# Mutating a nanobody against ribosomal protein bS6

The target is small ribosomal subunit protein bS6 from Candidatus Acidulodesulfobacterales.

Target sequence: MTKGGILKNNIFSDINHNFPRKYETVIIINPDLDDSQYNQFIEKIKGIIVKENAEIISISDWGLRKLSYEIKKISKGRYVVIHFLAKSNVVAELERNLRNIEDCLRYQTVLFTNDLESSKEEAVNV

Starting nanobody, numbered sequentially along the chain: EVQLVESGGGLVQPGGSLRLSCAASGSIYNVLTKAWYRQAPGKGRELVAGIDSNGITYYADSVKGRFTISRDNAKNTLYLQMNSLRPEDTAVYYCAFLIYRRSTGRYYRYWGQGTLVTVSS

Modelled complex:
Amino acid sequence: MTKGGILKNNIFSDINHNFPRKYETVIIINPDLDDSQYNQFIEKIKGIIVKENAEIISISDWGLRKLSYEIKKISKGRYVVIHFLAKSNVVAELERNLRNIEDCLRYQTVLFTNDLESSKEEAVNV
Amino acid sequence: EVQLVESGGGLVQPGGSLRLSCAASGSIYNVLTKAWYRQAPGKGRELVAGIDSNGITYYADSVKGRFTISRDNAKNTLYLQMNSLRPEDTAVYYCAFLIYRRSTGRYYRYWGQGTLVTVSS
């Protein structure tokens, strides 16, 4: 087990450590953005996460999908899924910013509660 | 065991350029993100640039447009091209790999020893 220090690996624990955890944020984006506007939106999101010294594990564009319920009279949205490793304050800051972005139709962040078992689904490809 | 060795640091005048390299060796499987960090005297270590598992790059605002991160997976090498250098870029630059270990189910961040970049007239 590795503890502490710049050169030591972090070990996730429920009891005695405040370690970064893996989060997934799903973002539904205004489908009417052109490529340039979409890229600017994504760059803004990257910037928020990086400003808090968090690491981006993946950004995945799931494309246009039909919404089960209209948002601002829009029946489709562009889904982006972001996985990142961060402390909980980063989630609060990210969601605060997303709430204030007009082209962000919806967002939801999920903590992976089994960080010690995060590989249950076929251990990550890299 | 993972070893990261940075090189390419040095003294350069403002407006100049440097290219940092990070050679990785050892058990470098399941690398989720590769990144450069820096630490200026009296300050905390900050993220400069990274490449995610899909190859998407990200940058701190202070270096965006001036620095370019890249990788050569065949050589297990990470690069940072630094252009238009400023005195505030002076720091020790560290290479970092975030790795998932299936044997432990945990995420590990490995660091190099750092390479000093000094931007001074």
């Amino acid at each position: 087990m590795t503890k502490g220090g710049i050169l030591k690996n972090n070990i996730f624990s429920d009891i005695n450590h405040n370690f970064p955890r893996k989060y997934e944020t799903v973002i539904i984006i205004n489908p009417d953005l052109d490529d340039s506007q979409y890229n600017q939106f994504i760059e803004k999101i990257k910037g928020i996460i990086v400003k808090e010294n968090a690491e981006i594990i993946s950004i995945s564009d799931w494309g246009l999908r039909k919404l089960s319920y209209e948002i601002k009279k829009i029946s489709k949205g562009r889904y982006v899924v972001i996985h990142f490793l961060a402390k909980s304050n980063v989630v609060a800051e990210l969601e605060r910013n997303l709430r204030n972005i007009e082209d962000c139709l919806r967002y939801q962040t999920v903590l992976f509660t089994n960080d010690l078992e995060s590989s249950k689904e076929e251990a990550v490809n890299v | 065991e993972v070893q990261l060795v940075e090189s390419g640091g040095g003294l350069v005048q403002p407006g100049g350029s440097l290219r940092l390299s990070c050679a990785a060796s050892g058990s470098i499987y399941n690398v989720l993100t590769k990144a450069w960090y820096r630490q200026a005297p009296g300050k905390g270590r900050e993220l400069v640039a990274g490449i995610d598992s899909n190859g998407i790059t990200y940058y701190a605002d202070s270096v965006k447009g001036r620095f370019t991160i890249s990788r050569d997976n065949a050589k297990n090498t990470l690069y940072l091209q630094m252009n238009s250098l400023r005195p505030e870029d002076t720091a020790v630059y560290y290479c970092a790999f975030l790795i998932y270990r299936r044997s432990t189910g945990r995420y590990y961040r490995y660091w190099g020893q750092g390479t000093l970049v000094t931007v001074s007239s």

All structures and binding outcomes here are computer predictions, not measurements.

## Round 1: Leu32→Ala, Asn54→Glu and Tyr110→Phe

The nanobody's Leu32, in CDR1, rests against target Ile57. Its Asn54, in CDR2, hydrogen-bonds to the backbone of target Ile59, and Tyr110, in CDR3, grazes target Asn9. Does swapping them for Ala, Glu and Phe help or harm predicted binding?

It harms it badly, leaving no reliable binding pose. Lost hydrophobic bulk or the loss of asparagine's hydrogen-bond donor could be responsible, but the mutations cannot be separated. The starting design remains the parent.

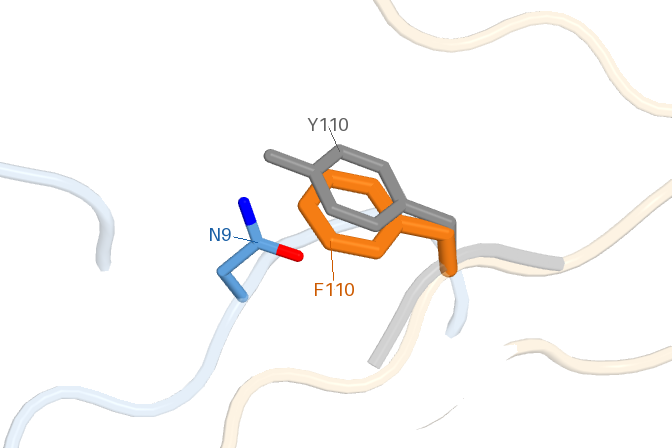
Tyr110→Phe near target Asn9, overlaid on the parent's pose, with the old side chain gray, the new one orange and target residues blue. Dashes in these pictures mark polar contacts in a single prediction; a bond that most other predictions lack is treated as absent in the text.

## Round 2: Arg109→Met

Arg109, in CDR3, forms a salt bridge with Glu55 on a target strand. Does predicted binding rise after Arg109→Met?

No, it falls steeply, and the nanobody cannot be placed with confidence. Methionine is long and flexible but uncharged, so the missing salt bridge is the likely cause. Arg109 stays.

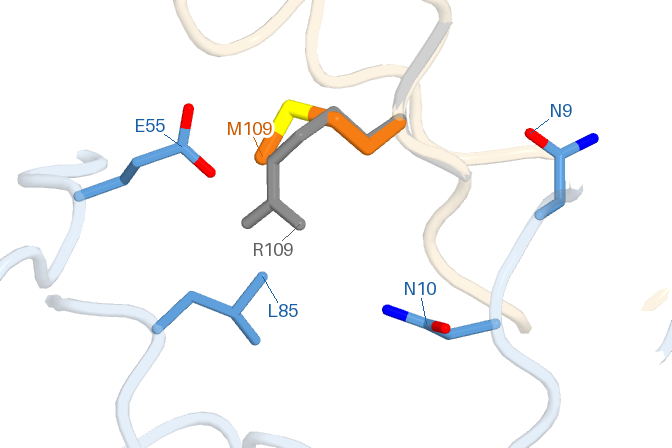
Arg109→Met overlaid on the parent's pose, with target Asn9, Asn10, Glu55 and Leu85.

## Round 3: Thr33→Ser and Leu98→Trp

Thr33, in CDR1, sits against target Glu55, while Leu98, in CDR3, touches target Leu85. Will Ser and Trp here let the nanobody engage the target more strongly?

Yes, more strongly, by prediction, and this becomes the parent. Both new residues hydrogen-bond to target Glu55, and Trp98 spans target Pro20 and Leu85. As the pose adjusts, the nanobody's Ala35 and Tyr58 also meet Glu55, while its Asn54 loses its backbone bond. Better pairing of the acid and wider hydrophobic cover may both contribute.

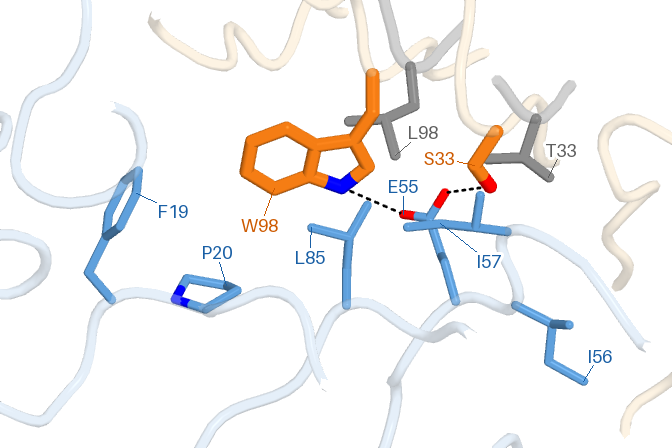
Leu98→Trp and Thr33→Ser, with target Pro20, Glu55, Ile57 and Leu85.

## Round 4: Thr57→Ser

Thr57, in CDR2, hydrogen-bonds through its backbone to Lys46 on a target helix. Does trimming it to serine help or harm modelled binding?

It helps, and Ser57 is carried forward. The backbone bond persists and the pose shifts, costing the nanobody its Trp98 bond to target Glu55 and a Tyr107 contact with target Asp115. These contacts do not explain the gain.

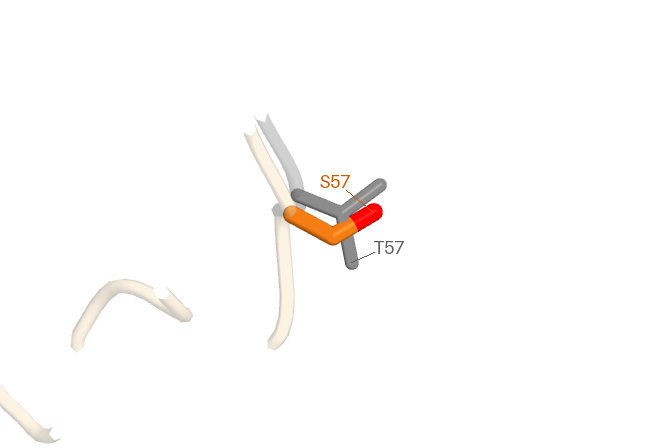
Thr57→Ser, with no target residue near enough to be drawn.

## Round 5: Asp52→Glu, Tyr58→His and Tyr108→Val

In CDR2, Asp52 lies along target Ile56, Ile57 and Ser58 and bonds to the Ile59 backbone. The nanobody's Tyr58 covers target Lys46, Val50, Glu55 and Ile56, bonding to the Ile56 backbone. Tyr108, in CDR3, has no stable partner. Does computed binding rise with Glu, His and Val in their places?

No, it drops sharply, with no dependable pose, so the parent stands. A longer acid and a shorter ring could each upset the fit of CDR2, though neither is tested alone.

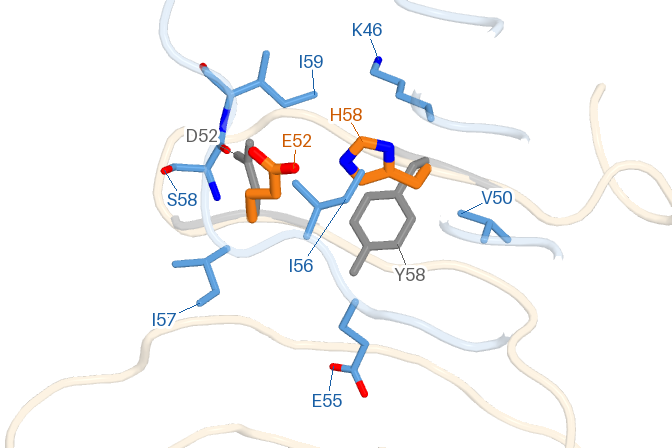
Tyr58→His and Asp52→Glu overlaid on the parent's pose, with target Lys46, Val50 and Glu55 through Ile59.

## Round 6: Thr104→Ser, Arg106→Gln and Tyr108→Arg

Of these CDR3 residues, only Arg106 has a steady contact, with Glu117 in a target loop. Will Ser104, Gln106 and Arg108 let the nanobody hold on more strongly?

Yes, the predicted hold is stronger, making this the new parent. Ser104 hydrogen-bonds to target Glu117, Arg108 forms a salt bridge with it, and Gln106 lies along target Asp115, Leu116 and Glu117.

In the shifted pose, the nanobody's Tyr107 leaves target Lys22 and pairs backbones with target Asp115. Its Trp98 reaches target Leu116, and its Leu32 meets target Lys22. CDR3 appears to benefit from gripping this acidic loop, though this round cannot say which mutation matters.

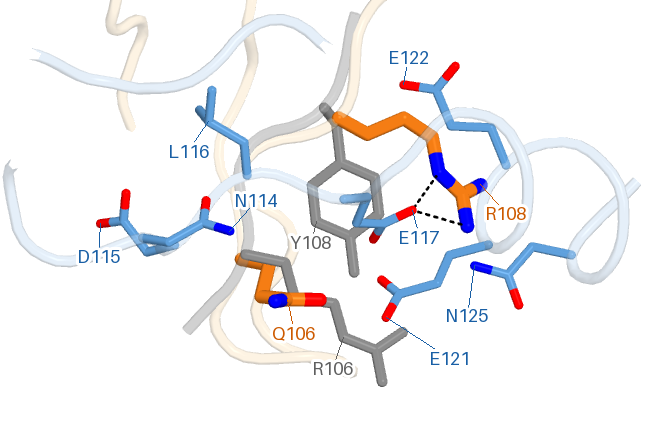
Arg106→Gln and Tyr108→Arg, with target Asp115, Leu116, Glu117 and Glu122.

## Round 7: Asp52→Asn, Trp98→Leu and Gln106→Glu

The nanobody's Asp52 touches target Ile56 and Ser58 and bonds to the Ile59 backbone. Its Trp98 covers target Pro20, Leu85 and Leu116, and its Gln106 follows target Asp115 through Glu117. Do Asn, Leu and Glu here help or harm predicted binding?

They harm it, and none is kept. The pose moves, and Asn52 bonds to the backbone of target Ile57 instead. Leu98 touches target Ile57 and Leu85 but misses Pro20 and Leu116. Glu106 loses steady contact, plausibly repelled by the acidic loop. Any of these could contribute.

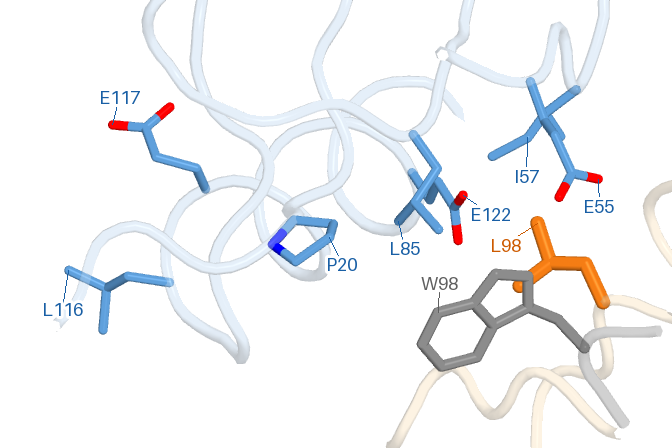
Trp98→Leu, with target Pro20, Ile57, Leu85 and Leu116.

## Round 8: Arg108→Tyr

The nanobody's Arg108 leans on target Glu117 and pairs with its charge. Does predicted binding rise when tyrosine returns?

No, it falls, so Arg108 stays. Tyr108 finds no lasting partner, and the shifted nanobody also loses the contacts of Ser104 with target Glu117, Trp98 with target Leu116 and Leu32 with target Lys22. This lone reversal suggests that the salt bridge anchors CDR3 and supports the contacts around it.

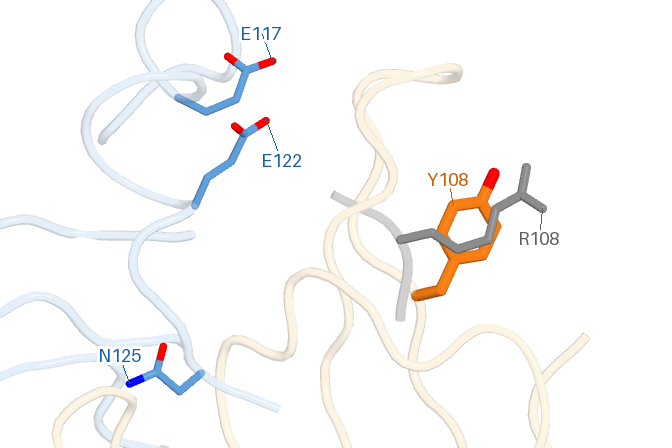
Arg108→Tyr, with target Glu117, Glu122 and Asn125.

## Round 9: Gln106→Arg

The nanobody's Gln106 runs alongside target Asp115, Leu116 and Glu117. Will restoring arginine make it engage more strongly?

No, about as strongly in the prediction, and the parent keeps Gln106. Arginine touches the same residues without forming a salt bridge. A long polar side chain seems sufficient here, with little gained from a positive charge.

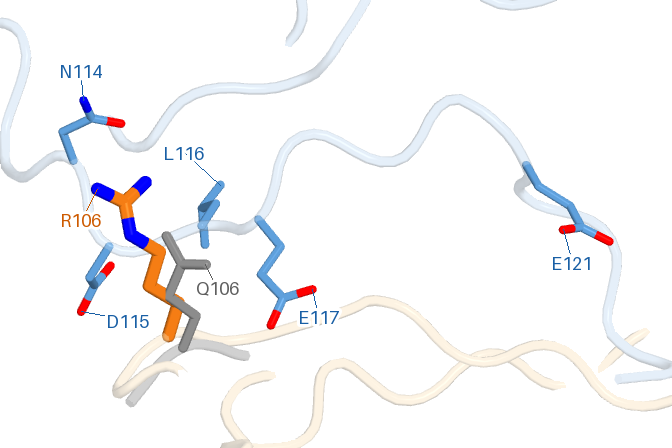
Gln106→Arg, with target Asp115, Leu116 and Glu117.

## Round 10: Gln106→Arg and Arg108→Tyr

In the parent, Gln106 lines the target's Asp115 to Glu117 stretch and Arg108 makes the salt bridge to Glu117. Does reverting both help or harm modelled binding?

It harms it, and the parent is unchanged. Arg106 touches only target Glu117, Tyr108 has no steady contact, and the supporting contacts lost in round 8 vanish again. The net charge matches the parent's, so where the arginine sits appears to be what counts.

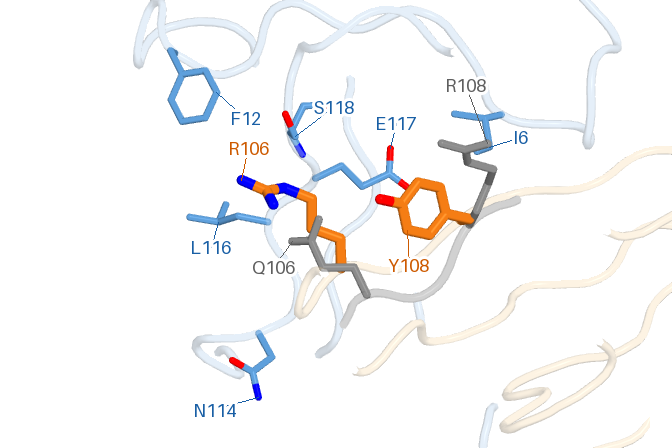
Gln106→Arg and Arg108→Tyr, with the parent overlaid on the new pose, near target Asn114, Leu116, Glu117 and Ser118.

## Round 11: Ser104→Thr

The nanobody's Ser104 hydrogen-bonds to target Glu117. Does computed binding rise with threonine back in place?

No, it stays essentially flat, and Ser104 remains. Threonine makes the same bond, so either hydroxyl seems to serve. Together with rounds 8 and 9, this points to Arg108 as the main source of the round 6 gain.

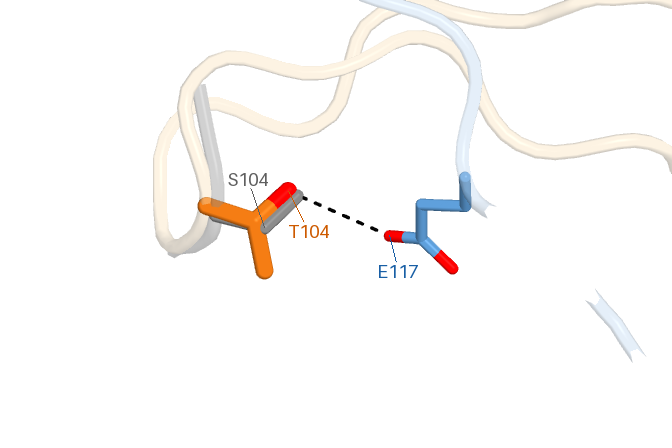
Ser104→Thr beside target Glu117.

## Round 12: Leu32→Pro, Ser33→Asp and Tyr58→Asp

The nanobody's Leu32 nestles against target Lys22, Ile57 and Leu85, and its Ser33 bonds to target Glu55. Its Tyr58 covers target Val50, Glu55 and Ile56. Will a proline and two aspartates here strengthen engagement?

No, predicted binding is far weaker, with no credible pose, and the mutations are dropped. Both aspartates would put negative charge near target Glu55, and proline may distort CDR1. Their separate effects are unknown.

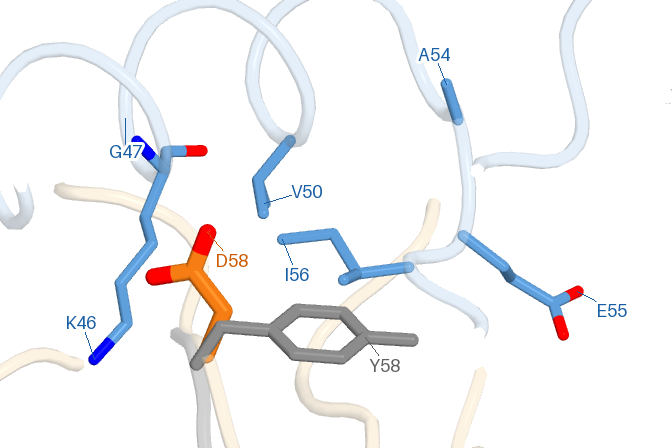
Tyr58→Asp overlaid on the parent's pose, with target Lys46, Val50, Glu55 and Ile56.

## Round 13: Tyr58→Trp, Tyr59→Phe and Arg109→Ile

The nanobody's Tyr58 bonds to the backbone of target Ile56, its Tyr59 brushes target Val50, and its Arg109 pairs with target Glu55. Do Trp, Phe and Ile here help or harm predicted binding?

They harm it severely. No trustworthy pose emerges, and the parent stands. Given round 2, losing the charge at 109 may be explanation enough, so this says little about the aromatic swaps.

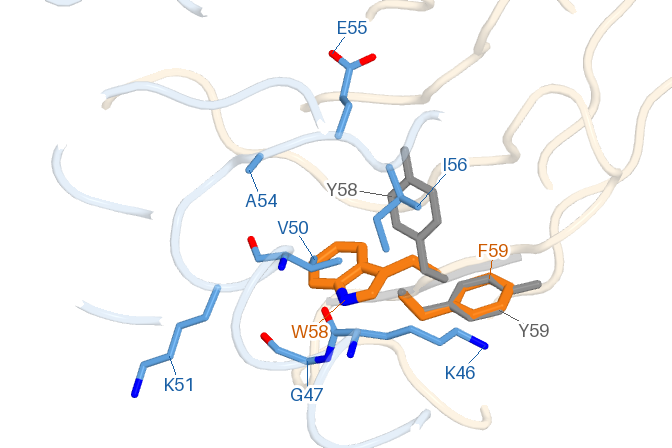
Tyr58→Trp and Tyr59→Phe overlaid on the parent's pose, with target Val50, Glu55 and Ile56.

## Round 14: Ser33→Gly

The nanobody's Ser33 offers its hydroxyl to target Glu55. Does predicted binding rise once that side chain is removed?

No, it plunges, and the complex can no longer be modelled confidently, so Ser33 stays. Glycine forfeits the hydrogen bond and may loosen CDR1. Since the starting threonine supported a pose without that bond, simply having a small side chain here probably matters too.

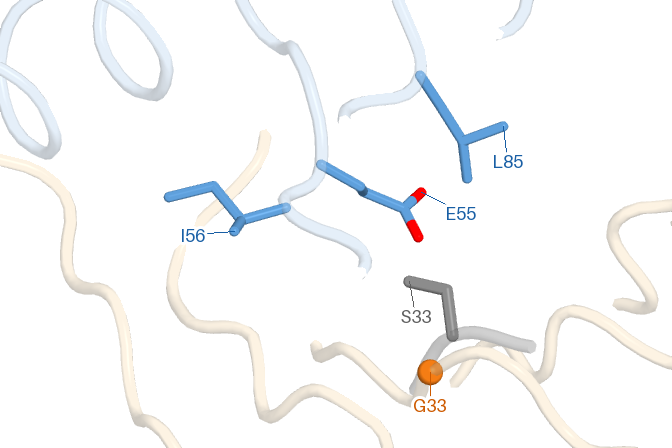
Ser33→Gly overlaid on the parent's pose, with target Glu55, Ile56 and Leu85.

## Round 15: Asn54→Tyr and Tyr58→Pro

In the current parent, Asn54 bonds to the backbone of target Ile59, and Tyr58 to that of target Ile56 while covering Val50 and Glu55. Will Tyr54 and Pro58 let the nanobody engage more strongly?

No, far less strongly by prediction, with no convincing pose, and neither is kept. Tyrosine may crowd the target strand, while proline removes the aromatic ring and could bend CDR2. Either might account for the loss.

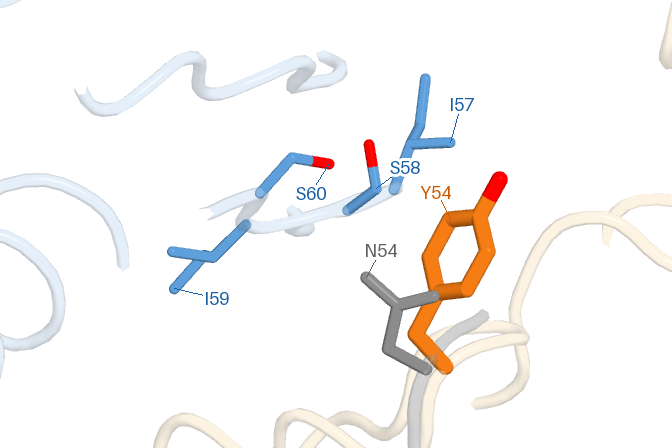
Asn54→Tyr overlaid on the parent's pose, with target Ile57, Ser58, Ile59 and Ser60.

## What this target wants from a binder

The best design is the parent from round 6, which carries Thr33→Ser, Thr57→Ser, Leu98→Trp, Thr104→Ser, Arg106→Gln and Tyr108→Arg. It is predicted to bind far better than the start, with a confidently modelled interface.

Final sequence: EVQLVESGGGLVQPGGSLRLSCAASGSIYNVLSKAWYRQAPGKGRELVAGIDSNGISYYADSVKGRFTISRDNAKNTLYLQMNSLRPEDTAVYYCAFWIYRRSSGQYRRYWGQGTLVTVSS

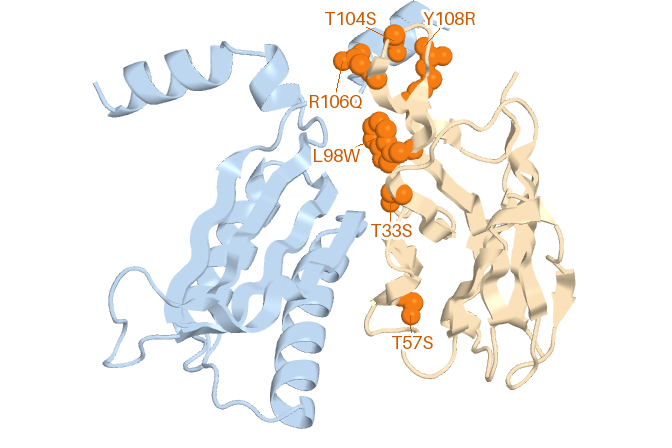
The final complex, with the target pale blue, the nanobody pale orange and the side chains changed from the start as orange spheres.

The predictions favor well-placed partners for two target acids. Glu55 takes a salt bridge from the nanobody's Arg109 and hydrogen bonds from its Ser33 and framework Tyr37. Target Glu117 takes a salt bridge from nanobody Arg108, supported by serine or threonine at 104. Glutamine and arginine serve about equally at 106, and serine is favored over threonine at 57 for reasons that remain unclear.

The favored design also follows the target strand from Ile56 to Ile59, bonding to its backbone through nanobody Asp52, Ser53, Asn54 and Tyr58. Its Leu32 and Trp98 provide hydrophobic cover around target Leu85, while framework Leu47 and Lys64 meet target Val50 and Glu43. None of these positions is tested alone, so their individual importance is less certain.

The predictions argue most clearly against removing the charge at nanobody position 108 or 109, or stripping position 33 to glycine. More tentatively, they disfavor new acids facing the target's acids and replacements for Tyr58, since every variant with such a change fared worse, though always alongside other mutations.